The surface covered by the binder on this bacterial YafQ family toxin, part of a type II toxin-antitoxin system, runs from the N-terminus and first strand across the neighboring helices. It mixes aromatic and aliphatic side chains with charged ones.

Target sequence: MFEVKYTTRFKKDYKLLKKRGCDMNKLLDVIDVLREGRELPPQYKDHPLRGDYEGHRDCHIEPDWILIYYKNENTLVLSLTRTGTHSDVF

The binder is a nanobody, numbered sequentially along its chain rather than by an antibody convention.

Starting sequence: QVQLVESGGGLVQAGGSLRLSCAASGYTSLIDVMGWFRQAPGKEREGVAAMLIFLDDTLYADSVKGRFTISRDKGKNTVYLQMDSLKPEDTATYYCAASFSPNRFRKWDHWGQGTQVTVSS

Co-folded model of the target and the binder:
């Protein structure tokens, strides 16, 4: 089980998406899978990132709703970096 | 491993106020949600309010919206339930609860012993 860290920017992203009326339970479900160290089902299109987010991963809560995160397998820390549409995050 | 201790219950007249406290101790660093439940004699336990500790998101039962407020200290070890405009129907044993899962806050694995709130007419 990973210790979850919510970055300051992620907390702002969370509030914004809640104000937009997004179903936040979908995001919390994905966080639970990741926190438990389970593999995300294929529909989430989980994949590594390059460039500015080198070392991070991207998964799709919905087609235009992404979660950017980082897992440290040695320390068992799950860092939640950003969430939102592609234009919100990139 | 996690211990929850409620305080602040008592007897109050209708229209009055009480503030409940719940202090968490033990392995608290992974507590992601804390909340309050209540149970009146002959009734099922019901959720009253909950707070996602790190995301600062709150949830309330419809019967208490606008009257009750959940809050916490800057540290995550203590949550409060401010109960205003109390009604006789609010009479119950109030329980603090905690979970390590933000999405699983309805599956509450850690419970306090409860504190009695009695609202007289």
């Amino acid at each position: 089980m990973f210790e979850v860290k919510y970055t300051t920017r992620f907390k702002k992203d969370y509030k914004l998406l809640k104000k937009r009326g997004c179903d936040m339970n979908k995001l919390l479900d994905v966080i639970d899978v990741l926190r438990e160290g389970r593999e995300l089902p294929p529909q989430y299109k989980d994949h590594p990132l390059r460039g500015d987010y080198e070392g991070h991963r991207d998964c799709h809560i919905e087609p235009d709703w992404i979660l950017i995160y980082y897992k440290n397998e040695n320390t068992l820390v799950l860092s939640l970096t950003r969430t939102g549409t592609h234009s919100d995050v990139f | 491993q996690v211990q929850l201790v409620e305080s602040g219950g008592g007897l109050v007249q209708a229209g009055g106020s009480l503030r409940l406290s719940c202090a968490a101790s033990g392995y608290t660093s992974l507590i992601d949600v804390m909340g309050w439940f209540r149970q009146a004699p002959g009734k099922e336990r019901e959720g009253v309010a909950a707070m996602l500790i790190f995301l600062d998101d709150t949830l309330y039962a419809d019967s208490v919206k606008g009257r009750f407020t959940i809050s916490r200290d800057k540290g995550k070890n203590t949550v409060y339930l401010q109960m205003d405009s109390l009604k006789p129907e609010d009479t119950a044993t109030y329980y603090c609860a905690a979970s390590f899962s933000p999405n699983r806050f309805r599956k509450w694995d850690h419970w306090g012993q409860g504190t009695q709130v009695t609202v007289s007419s």

All structures and binding outcomes here come from computation, and none has been measured. Each candidate is made from, and compared with, the best design so far, called the incumbent.

The first candidate carries L30→A in CDR1, and the modelled interface is about as good as before. The leucine rests against target E3, whereas alanine makes no steady contact. Binder R106 gains a salt bridge to target E36, and binder N103 leaves target L28. The leucine's contact seems dispensable, but without a gain the starting design stays.

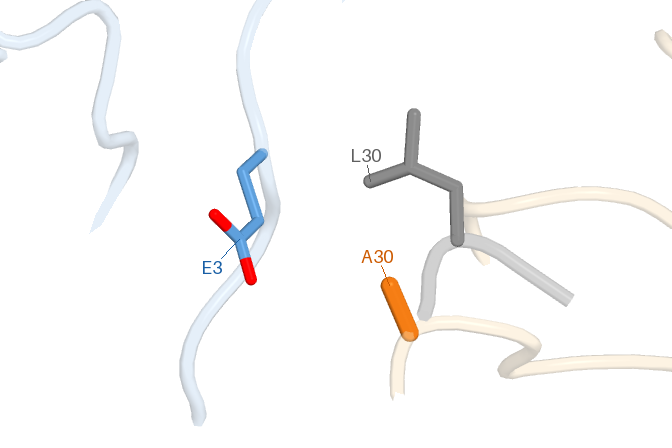
L30→A beside target E3, with the old side chain gray, the new one orange and target residues blue. Dashes in these pictures mark polar contacts in a single prediction; the text follows the consensus of the predictions, so the two can differ.

L55→K in CDR2 together with S101→N in CDR3 is computed to be strongly unfavorable. Originally, L55 lies against target Y6, F10 and Y14, and S101 hydrogen-bonds to target D32. The candidate has no reliable binding pose. A charge would suit that aromatic patch poorly, though either replacement could be responsible.

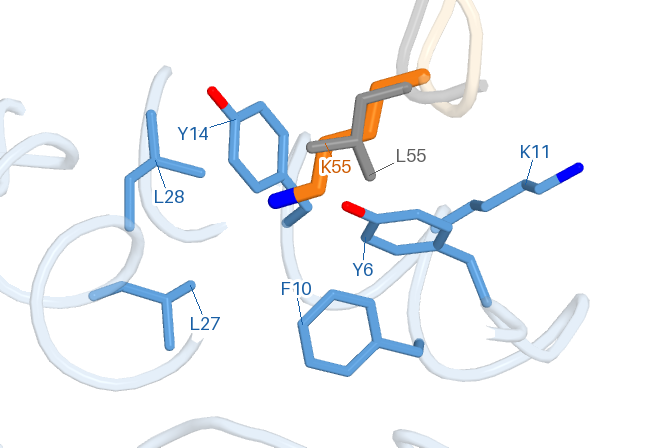
L55→K laid onto the earlier pose, near target Y6, F10 and Y14.

With D57→N in CDR2, the modelled interface deteriorates. The aspartate hydrogen-bonds to target Y14 and forms a salt bridge with target K18. Asparagine still touches both, but offers only a neutral hydrogen bond to K18. New bonds from CDR1 to target R35 do not compensate, which suggests that the charge at 57 matters.

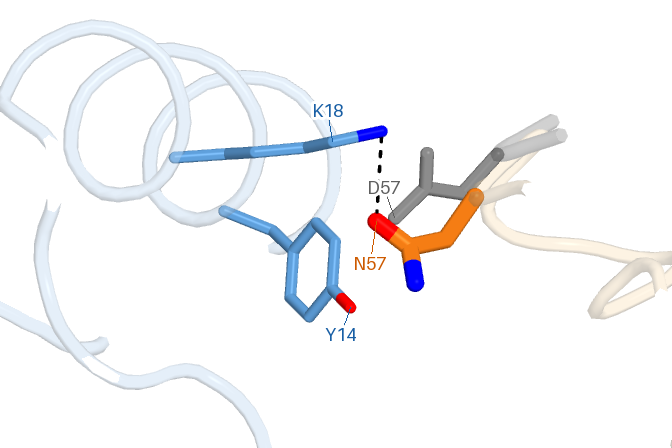
D57→N beside target Y14 and K18.

L55→W is computed to be highly unfavorable. Leucine's packing against target Y6, F10 and Y14 gives way to a complex that cannot be placed with confidence. Tryptophan is hydrophobic too, so its bulk is the likely problem.

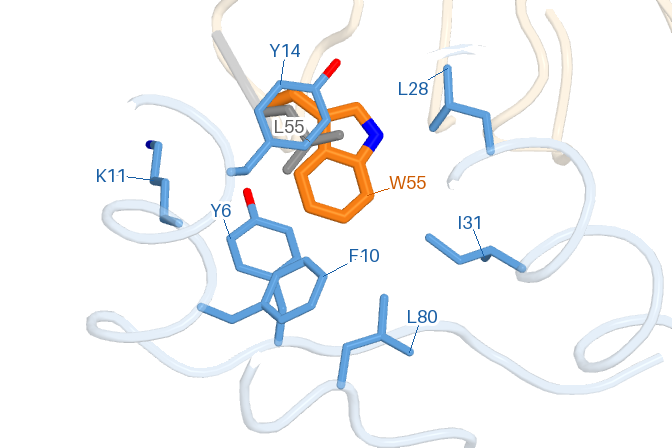
L55→W among target residues including Y6, F10 and Y14.

Under L55→S, the modelled interface deteriorates sharply, again with no dependable pose. A small polar side chain presumably cannot cover the aromatic surface that leucine buries.

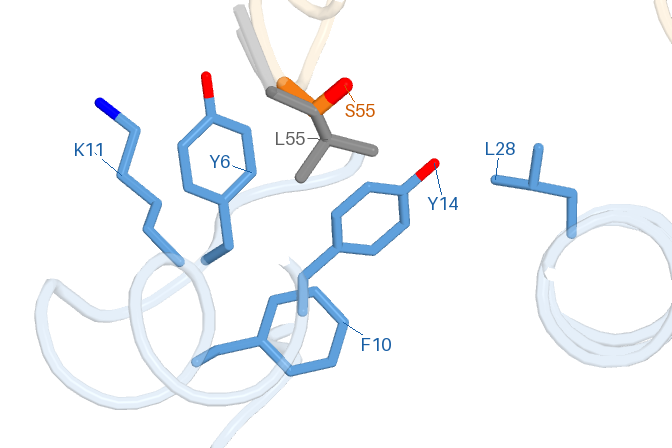
L55→S near target Y6, F10 and Y14.

Combining D57→N with S101→I is computed to be very unfavorable, and the binder's placement becomes uncertain. The pair removes the charge facing target K18 and the hydroxyl bonded to target D32. Since D57→N alone does less harm, the isoleucine probably adds to the damage, at least in this combination.

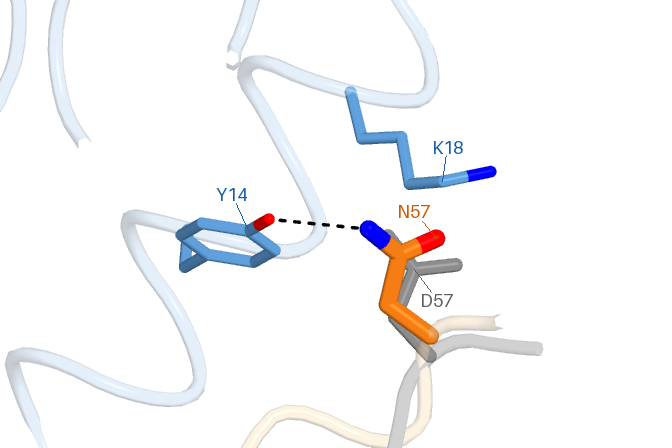
D57→N, from the paired replacement, beside target Y14 and K18.

The next candidate, L52→Y in CDR2, is computed to be unfavorable. Both leucine and tyrosine pack against target L28, so the contacts do not explain the loss. The larger ring may fit less comfortably.

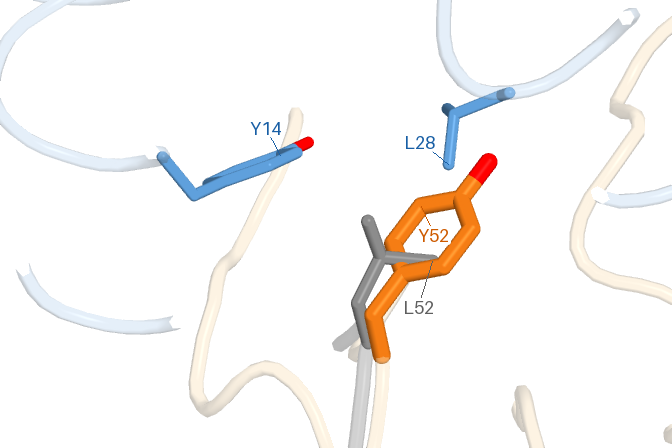
L52→Y near target Y14 and L28.

For L55→R, the modelled interface deteriorates severely, leaving no trustworthy pose. Arginine puts a long, charged side chain where leucine meets the target's aromatic rings. Taken with tryptophan and serine, this suggests a site selective for both size and nonpolar character.

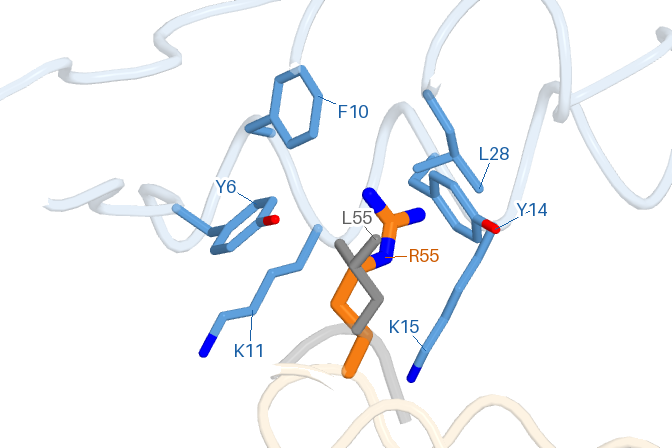
L55→R laid onto the earlier pose, near target Y6, F10 and Y14.

With P102→A in CDR3, the modelled interface improves. Alanine keeps proline's contact with target L28 and adds a backbone hydrogen bond to target D32. Proline has no backbone NH to donate, so freeing that group is a plausible source of the gain. Elsewhere, binder L55 reaches target K11, and the binder's L30 backbone and D32 side chain engage target R35, while binder N103 leaves target L28. This candidate becomes the incumbent.

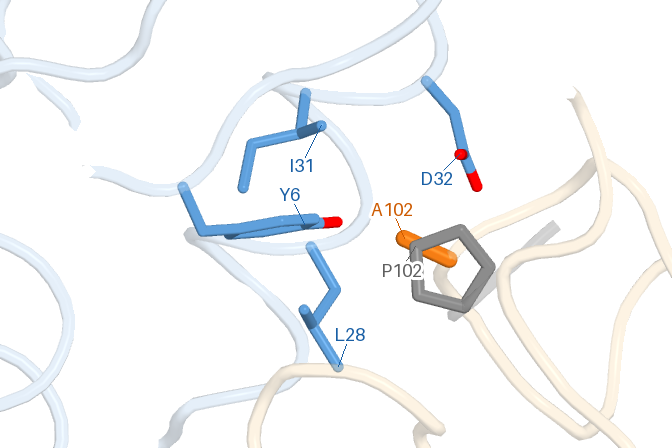
P102→A near target L28, I31 and D32.

D57→E with S101→D is computed to be strongly unfavorable, and no credible pose remains. Glutamate preserves the charge facing target K18 but lengthens its reach, while aspartate replaces a hydrogen-bond partner of target D32 with a like charge. Repulsion there is plausible, but the two effects cannot be separated.

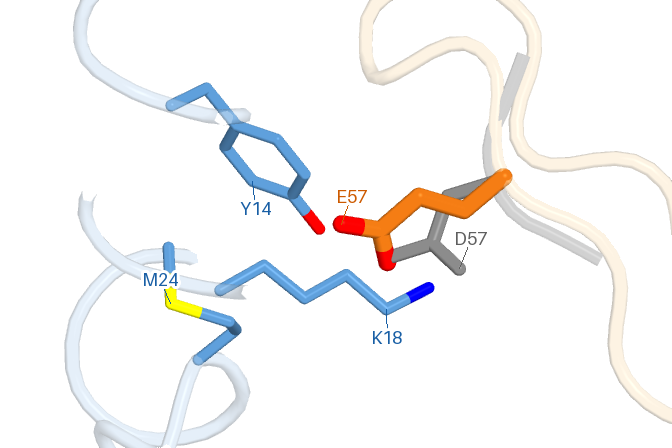
D57→E laid onto the earlier pose, near target Y14 and K18.

When L30→E accompanies L55→I, the modelled interface deteriorates greatly. Isoleucine retains leucine's contacts with target Y6, F10, K11 and Y14 and adds a backbone hydrogen bond to K11. Glutamate, however, loses L30's packing on target M1 and E3 and only grazes target R35. Binder D32 also parts from target Y6, and binder L52 from target L28. An acid near target E3 may be unwelcome, or isoleucine's branching may shift the fit; neither is tested alone.

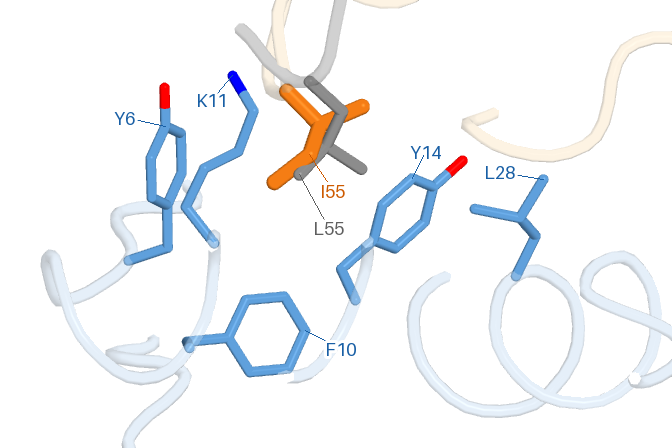
L55→I among target Y6, F10, K11 and Y14.

D57→Y is computed to be highly unfavorable, with no convincing pose. A bulky neutral ring cannot reproduce the salt bridge to target K18 and may crowd target Y14.

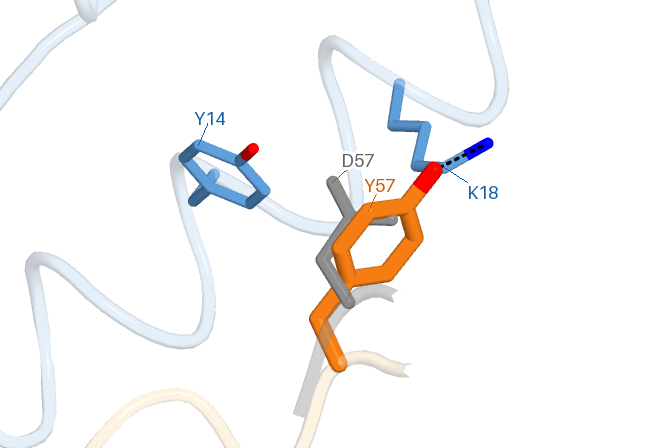
D57→Y beside target Y14 and K18.

Pairing L55→A with D57→R makes the modelled interface deteriorate drastically, and the binder finds no assured position. Alanine shortens the side chain on the aromatic patch, and arginine sets a positive charge by target K18. Either might suffice to cause the loss.

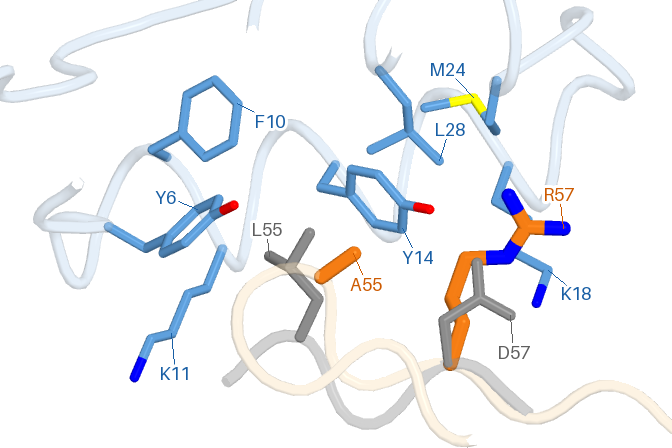
L55→A and D57→R laid onto the earlier pose, near target Y6, F10, Y14 and K18.

D32→N in the binder's CDR1 is computed to be favorable. The aspartate packs against and hydrogen-bonds to target Y6 and pairs with target R35, whereas asparagine only brushes V4, Y6 and R35. Binder A102 gains contact with target I31 and binder N103 returns to target L28, although binder L30 loses its bond to R35 and binder F100 leaves target M1. The contacts give no clear explanation; perhaps a neutral amide costs less to shield from water. The new incumbent carries N32 and A102.

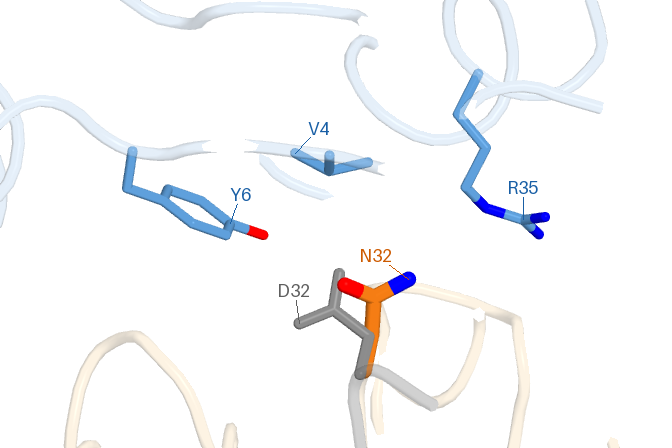
Binder D32→N near target V4, Y6 and R35.

With D57→K, the modelled interface deteriorates steeply and no pose is well supported. The salt bridge to target K18 would become an encounter between like charges, consistent with a preference for an acid here.

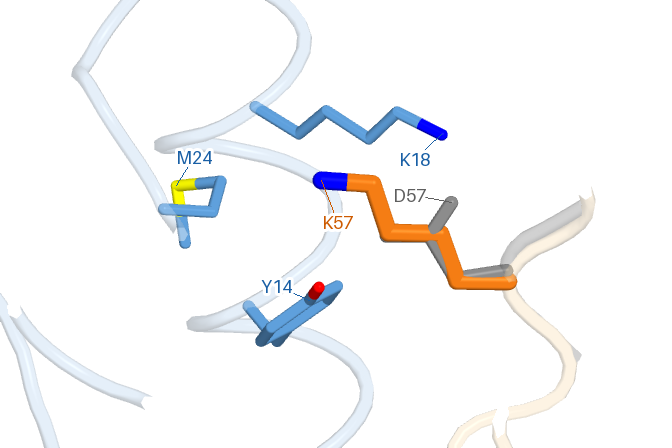
D57→K laid onto the earlier pose, near target Y14 and K18.

L52→Q is computed to be roughly neutral, so the incumbent stands. Glutamine trades packing on target L28 for a hydrogen bond to target Y6, and binder N32 settles against that tyrosine. Position 52 apparently accepts a flexible polar side chain more readily than a large ring.

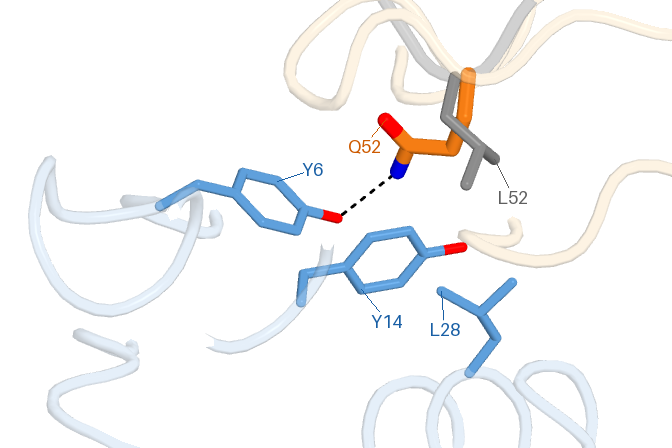
L52→Q near target Y6, Y14 and L28.

S29→K in CDR1 leaves the modelled interface essentially level and is not carried forward. Lysine touches target E3, as serine does, but forms no salt bridge, and binder L55 loses contact with target K11. An opposite charge nearby does not guarantee a useful ion pair.

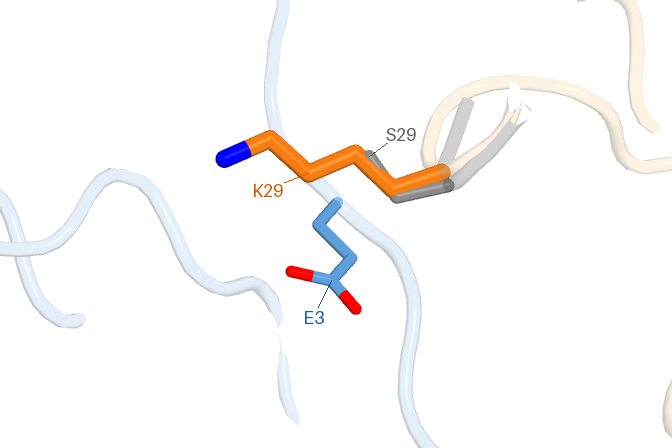
S29→K beside target E3.

With F54→Q in CDR2 and A102→V in CDR3, the modelled interface improves, and both are kept. Glutamine preserves phenylalanine's packing on target Y6 and adds a hydrogen bond to the backbone of target V4. Valine keeps alanine's contacts with target L28 and I31 and its backbone bond to target D32, perhaps filling the space better, while binder N103 slips off L28. Neither replacement can be credited alone.

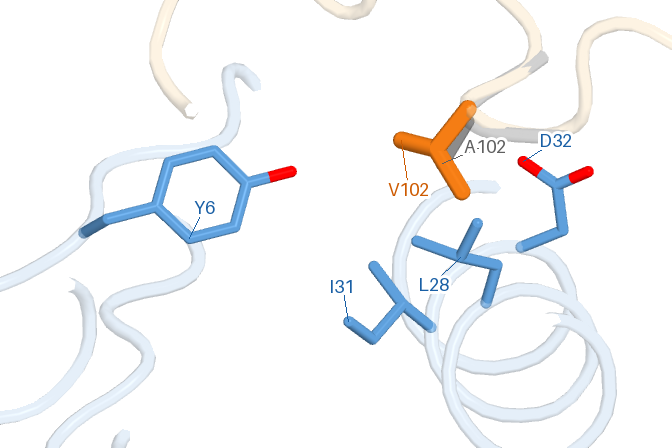
A102→V near target L28, I31 and D32.

This candidate is the best overall. It differs from the start by D32→N, F54→Q and P102→V, and its confidently predicted interface is computed to be far more favorable.

Final sequence: QVQLVESGGGLVQAGGSLRLSCAASGYTSLINVMGWFRQAPGKEREGVAAMLIQLDDTLYADSVKGRFTISRDKGKNTVYLQMDSLKPEDTATYYCAASFSVNRFRKWDHWGQGTQVTVSS

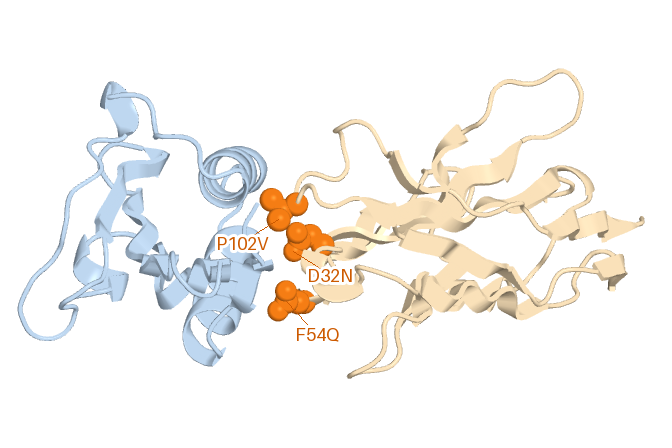
The final complex, with the target pale blue, the binder pale orange and side chains that differ from the start as orange spheres.

Against this target, the predictions favor a binder anchored through CDR2. Position 55 calls for a medium-sized aliphatic side chain, with leucine best among those tried, against target Y6, F10, K11 and Y14. Position 57 calls for aspartate, bonded to target Y14 and K18. Bulky, small polar or positively charged residues at 55 are disfavored, as are neutral or positive ones at 57.

In CDR3, the predictions favor a small hydrophobic residue at 102, rather than proline, that meets target L28 and I31 and offers its backbone to target D32. Serine at 101 bonds to the same aspartate and is prudent to retain, although it is only ever replaced in combination. Neutral asparagine is preferred to aspartate at binder position 32, and glutamine at 54, alongside V102, suits the edge of the target's strand. Positions 29, 30 and 52 allow some latitude, but tyrosine at 52 is best avoided, as is glutamate at 30 paired with isoleucine at 55.